The target is a nucleotide-binding universal stress protein of the UspA family, from Halobacteria.

Target sequence: MTFVVPFDGSELATAALDRAVTLGDALGEPVVAVSVVRRNDAPYARKKGWLDADEPFDLETIVERLREQVAEAAPDAEFRHTTIGRFTTDSEVARAIRGLTREVDATVVFVGSDNAGRIVSSLSSIGTKVATDVAYDVYIVRS

Starting minibinder: MEEEIEFEVGDFKVVVKPNDKLVTVRVSNPNRRDEIEFPPKKRSAKWLERLIEALKKAPSADSAILLLLMLIREERKERKR

Computed backbone of the complex, before any changes:
Amino acid sequence: MTFVVPFDGSELATAALDRAVTLGDALGEPVVAVSVVRRNDAPYARKKGWLDADEPFDLETIVERLREQVAEAAPDAEFRHTTIGRFTTDSEVARAIRGLTREVDATVVFVGSDNAGRIVSSLSSIGTKVATDVAYDVYIVRS
Amino acid sequence: MEEEIEFEVGDFKVVVKPNDKLVTVRVSNPNRRDEIEFPPKKRSAKWLERLIEALKKAPSADSAILLLLMLIREERKERKR
């Protein structure tokens, strides 16, 4: 059983990471923080605090800063990332997170509440089809 | 029977929506502001009984959440085998 936490450095994502680590420690389960980085999107990265205001886009810099934020909040958590196109939709971000959750065989995904409904919908492939193919559940952290 | 079933167990609000062989479960605790929402899945009546019993007997919100996560872990092991 592995807990996955989509992480973007926000307070809600950090709260979700803290909750996953607390519950993971209690249950003896590993935690993996996962980040999705949009290629060449320096304005977004600056808004998120992954780059300083005058820094050019550099993937290695962004990944290292996200890794540092994860390590500060959850020293024992594993960190992974993936890169997607600059102008991707939130549905495509959720699909990238779904790929990472499958790689680590996640059983529960911990998300902050700011976009939890959209993330849950995309991560689960929910519609009217049989949900027995869904490999994970979602834990929503509101604050 | 595709009606939502809503009930309270201690400080938890539980919403269950059975649909044929699929069950959506949401567990929320207004005092903790956390919600656990489970996508529609095939779940047995026995699993739901274990969930309800665990929530009724949990001494605290934290232990109820841990028991729920343990039930999810056991369900996952059974599906993989």

Every structure and outcome described here is a computed prediction, with no binding measurements behind it.

## Alanine at 36

What happens when I36A trims a side chain on the binder's fourth strand that packs against target Y139? Predicted binding is about the same, and the starting design remains the running best. A36 only grazes target V138 and Y139, and binder R76 loses a hydrogen bond to the backbone of target A106. A large side chain seems dispensable here.

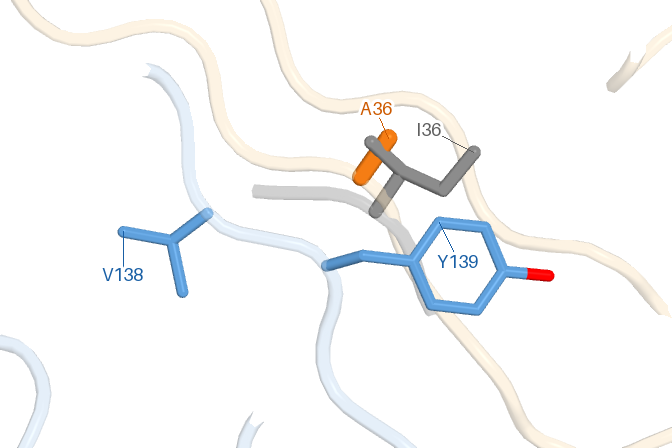
I36A beside target V138 and Y139, with the old side chain gray, the new one orange and target residues blue. Only one of the repeated predictions is pictured each time, with dashes for its possible hydrogen bonds; only those that persist from model to model count as bonds in the text.

## Tyrosine at 35

Binder E35 hydrogen-bonds backbone to backbone with target I140, packs on I140 and R142, and forms a salt bridge with R142. How does E35Y compare? It makes no real difference to predicted binding and is left behind. Y35 gives up the salt bridge but keeps the packing and the backbone bond, which may matter more than the charge.

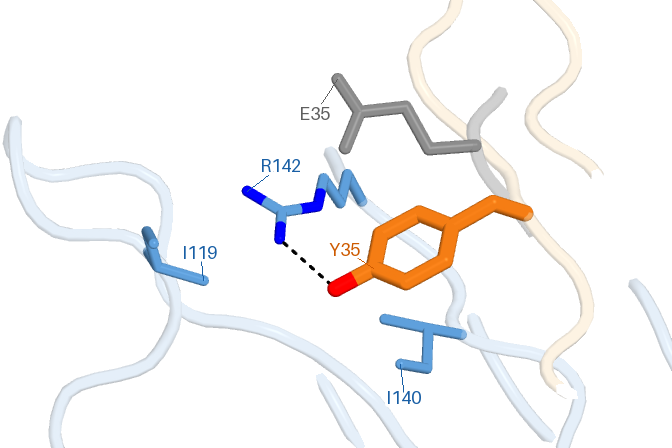
E35Y with target I119, I140 and R142.

## Leucines at 32 and 37

Binder R32 sits near the like charge of target R19, while binder E37 packs on target I140 and pairs with the backbone of V138. What does R32L+E37L do? This variant is predicted to bind better and becomes the running best.

L32 hardly reaches target R19. L37 keeps the backbone pairing and packs on both target V138 and I140, while binder I72 picks up target V108. Relief of charge repulsion and a better match to nonpolar neighbors are both plausible reasons, but neither substitution is tested alone.

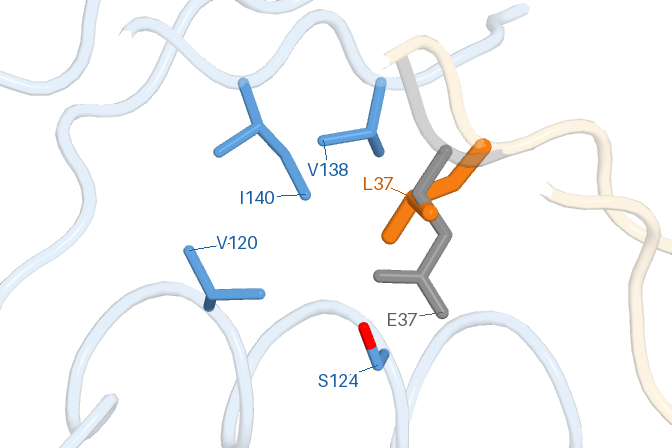
E37L with target V120, S124, V138 and I140.

## Changes at 35, 66 and 79

In the running best, binder E35 lies against target I140. On the binder's second helix, L66 packs on target L27 and R79 brushes A135. How does E35R+L66F+R79Y fare? Predicted binding holds level, and none of these is kept.

R35 preserves the backbone bond and packing with target I140, F66 shifts to target L23 and A26, and Y79 finds no lasting partner. Position 35 appears to accept even a reversed charge, although offsetting effects could be hidden.

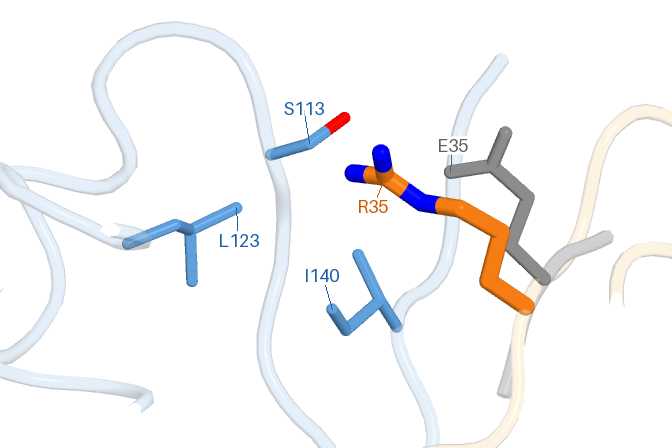
E35R with target S113, L123 and I140.

## Tyrosine at 34

Binder D34 forms a salt bridge with target R19, and both hydrogen-bonds to and packs on target Y139. What follows from D34Y? Predicted binding is weaker, so the aspartate stays.

Y34 packs on both target residues but makes neither polar bond, and a new salt bridge from binder D62 to target R19 does not make up the difference. A small carboxylate probably suits this spot because it can satisfy an arginine and a tyrosine hydroxyl at once.

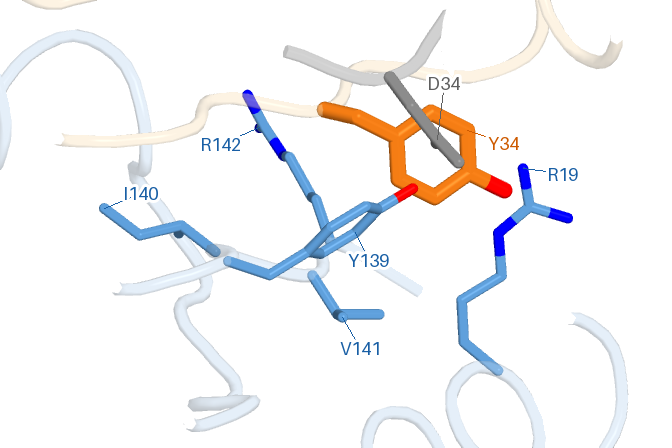
D34Y with target R19, Y139, I140, V141 and R142.

## Valine at 21

Does anything change when K21V replaces a binder loop lysine that rests on target T128? The variant is predicted to bind about as well and is not carried forward. V21 rests on target S124 instead, apparently exchanging one peripheral contact for another of similar value.

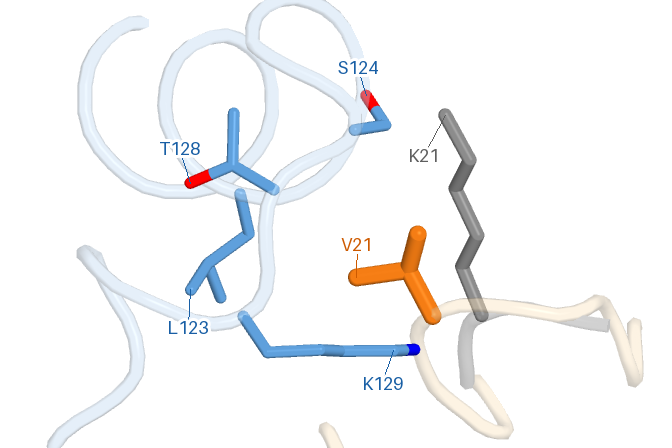
K21V with target L123, S124, T128 and K129.

## Arginine at 72

Binder I72, on the second helix, packs against target V108 and D137. What is the effect of I72R? Predicted binding is stronger, and this variant takes over as the running best.

R72 leaves target V108 but still packs on D137 and adds a salt bridge to it, while binder R43 loses its own bridge to that residue. Contacts shift elsewhere too, including a new backbone pairing between binder R33 and target R142. The likely reason for the gain is that the target aspartate now has a complementary charge in place of a nonpolar neighbor.

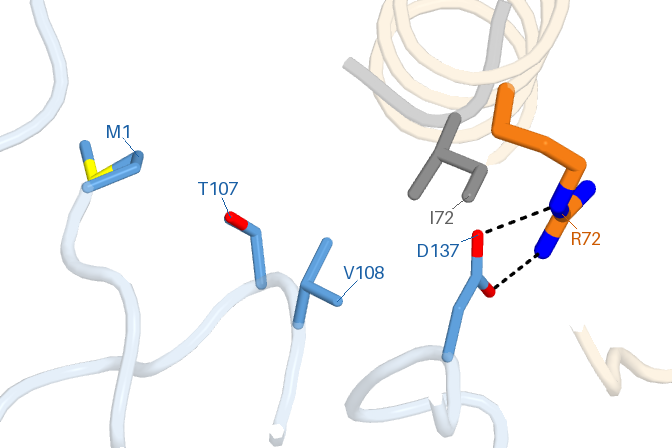
I72R with target M1, T107, V108 and D137.

## Changes at 22 and 65

Binder L22, on the third strand, has no consistent contact with the target, whereas I65, on the second helix, packs on target L23 and Y139. Where does L22F+I65Q lead? It is predicted to bind far worse, and both substitutions are discarded.

F22 reaches target V120. Q65 hydrogen-bonds to target Y139 but loses the isoleucine's packing, and binder R73 stops packing on target L27. A polar amide may be a poor cover for this nonpolar patch, though the bulkier F22 could also be responsible.

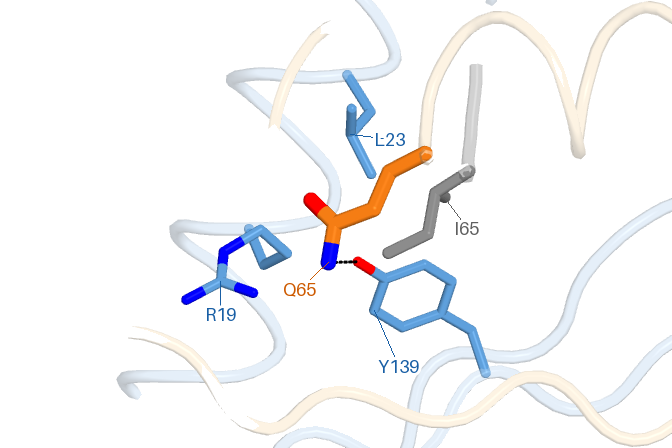
I65Q with target R19, L23 and Y139.

## Changes at 33, 36 and 65

Binder R33 packs on target R142 and pairs with its backbone. Binder I36 and I65 both lie on target Y139, with I65 also touching L23. What comes of R33D+I36V+I65M? The combination is predicted to bind better, and all three substitutions enter the running best.

D33 holds the same contacts with target R142, while V36 and M65 pack on Y139, the latter no longer on L23. These contacts do not explain the gain. Replacing a positive charge beside a target arginine with a negative one could help, but no salt bridge appears and the substitution is never isolated.

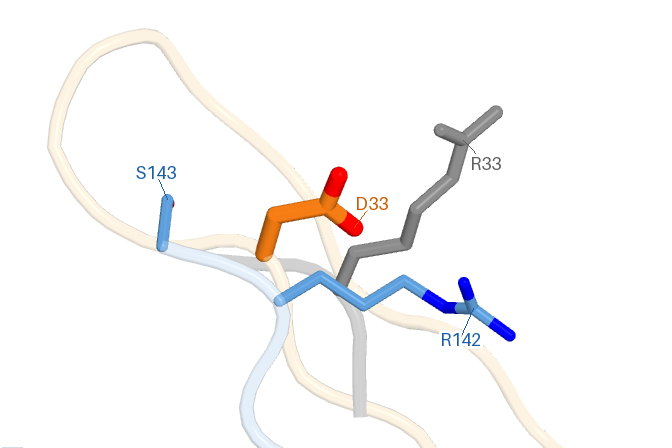
R33D with target R142 and S143.

## Changes at 19 and 66

Binder N19, on the second strand, makes no regular target contact, while binder L66 packs on target L23, A26 and L27. How does the design respond to N19D+L66A? Predicted binding barely moves, and the running best stands.

D19 also stays clear of the target. A66 just skims target L23 and L27, and binder R73 gains packing on target M1. Despite its snug fit, L66 seems replaceable, perhaps because neighboring helix residues cover the same leucines.

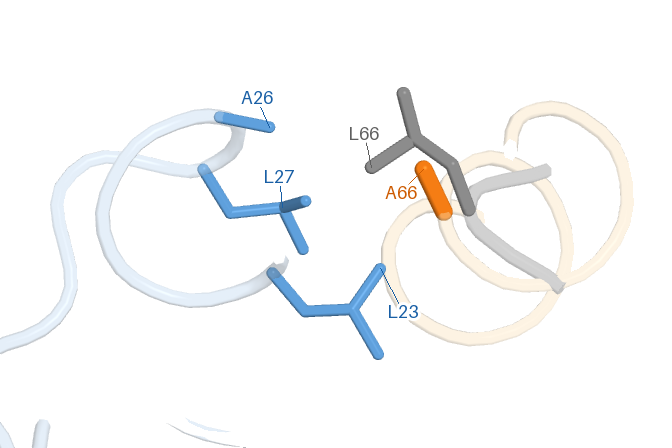
L66A with target L23, A26 and L27.

## Changes at 22, 39 and 61

Binder P39, in the loop after the fourth strand, lightly touches target V134, while binder L22 and A61 have no stable target partners. What does L22V+P39S+A61H bring? Predicted binding is essentially unchanged, so the variant is set aside. None of the new side chains settles on the target, which fits positions outside the core of the interface.

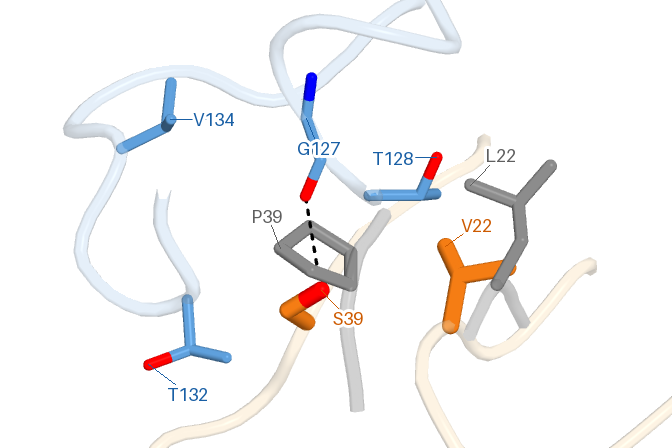
P39S and L22V with target G127, T128, T132 and V134.

## Serine at 39

And what about P39S alone, replacing that same proline at the edge of target V134? It too is predicted to bind much like the running best and is not adopted. This time S39 makes a hydrogen bond involving backbone with target D137, and binder R76 gains one to the backbone of target T107. Such exposed bonds may add little because water can supply the same partners.

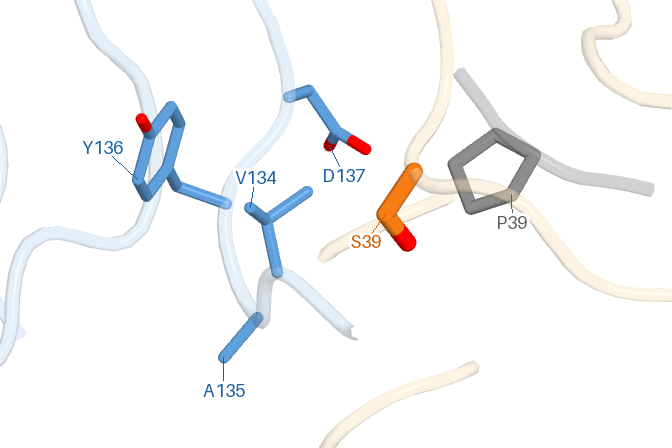
P39S with target V134, A135, Y136 and D137.

## Changes at 38 and 42

Binder F38 packs on target D137, and the nearby loop residue K42 has no persistent target contact. Does F38M+K42N shift the prediction? Modelled binding stays about where it was, as does the running best. M38 takes over the packing on target D137, which N42 only brushes, suggesting that this contact does not require an aromatic ring.

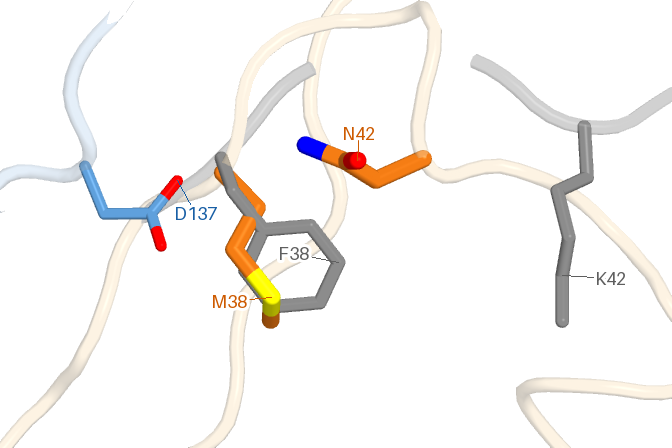
F38M and K42N with target D137.

## Changes at 35 and 69

Binder E35 pairs with the backbone of target I140 and forms a salt bridge with R142. Binder L69, on the second helix, packs on target L23, L27 and Y139. What is the result of E35M+L69R? Predicted binding is far weaker, and the variant is dropped.

The model finds no reliable placement for the binder, so new contacts cannot be read. Since position 35 has tolerated tyrosine and arginine, suspicion falls on L69R, which would push a charge into a hydrophobic patch. The pair of substitutions cannot prove that.

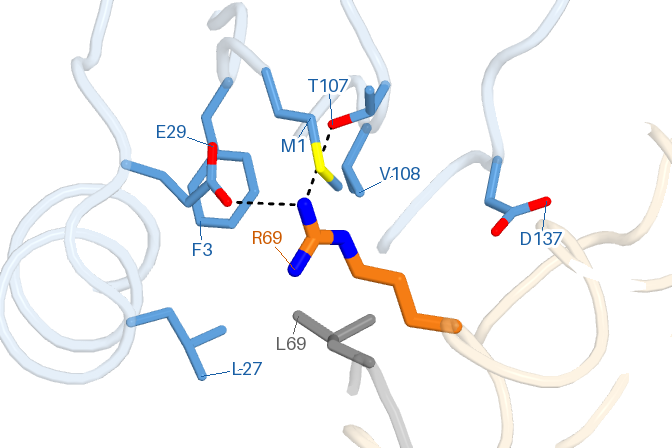
L69R with target M1, F3, L27, E29, T107, V108 and D137.

## Changes at 33, 69 and 73

Binder D33 pairs with target R142, and L69 lies on target L23, L27 and Y139. Binder R73 hydrogen-bonds to the backbone of target L27 and forms a salt bridge with E29. How does D33G+L69F+R73F turn out? It is predicted to bind much worse, and nothing is carried forward.

G33 loses the backbone pairing, and F73 makes neither of the arginine's polar bonds. F69 packs on target L23, V108 and Y139 but leaves L27, as does binder M70. Both the strand and the helix seem to loosen their hold, and the blame cannot be assigned to one substitution.

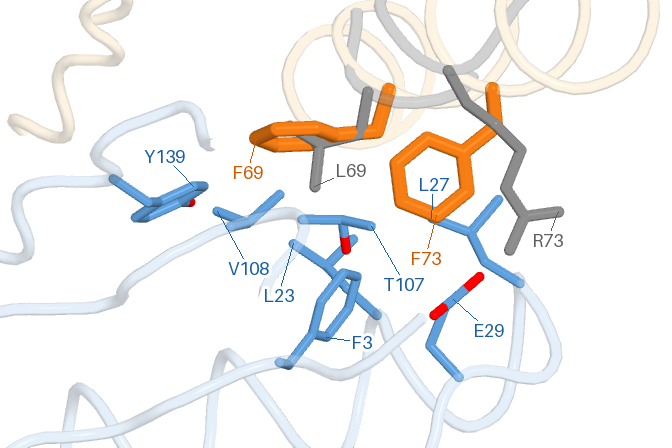
L69F and R73F with target F3, L23, L27, E29, T107, V108 and Y139.

## Changes at 32 and 65

Binder L32 makes glancing contact with target R19 and S143, while M65 packs on target Y139. What does L32A+M65Y do? Predicted binding is weaker, and the running best is retained.

A32 only grazes target S143, and Y65 packs on both target R19 and Y139. The ring might crowd the site where binder D34 meets those residues, but the contacts show no clear cause, and L32A may contribute.

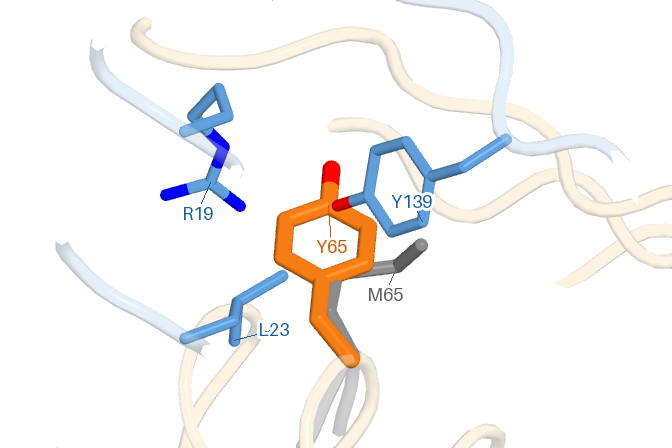
M65Y with target R19, L23 and Y139.

## What this target wants

The overall best design carries R32L+R33D+I36V+E37L+I65M+I72R. It is predicted to bind far better than the starting design, with a confidently modelled interface.

Final sequence: MEEEIEFEVGDFKVVVKPNDKLVTVRVSNPNLDDEVLFPPKKRSAKWLERLIEALKKAPSADSAMLLLLMLRREERKERKR

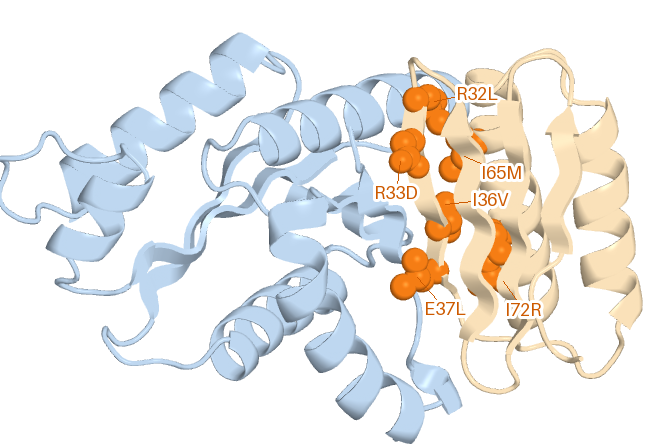
The final complex, with the target pale blue, the binder pale orange and side chains that differ from the start shown as orange spheres.

The predictions favor a binder that pairs a strand with the target's own, with positions 33, 35 and 37 bonding to the backbone of target R142, I140 and V138. Along that strand they favor aspartate at 34 for target R19 and Y139. Leucine at 37, against target V120 and I140, and the removal of arginines from 32 and 33 also belong to improved variants, though always alongside other changes.

On the binder's helix, they favor aliphatic side chains over target L23, L27 and Y139, notably leucine at 69 and methionine or isoleucine at 65. Positive charges border that patch: R72 meets target D137, with the clearest single-substitution support, R73 meets target E29, and R76 also reaches D137. Binder positions 21, 35, 36, 38, 39 and 66 look tolerant of the changes tried.

The predictions argue against replacing D34 with an aromatic residue. With less certainty, because the substitutions came in groups, they also disfavor polar or aromatic side chains at 65, charged or aromatic ones at 69, glycine at 33 and the loss of arginine at 73.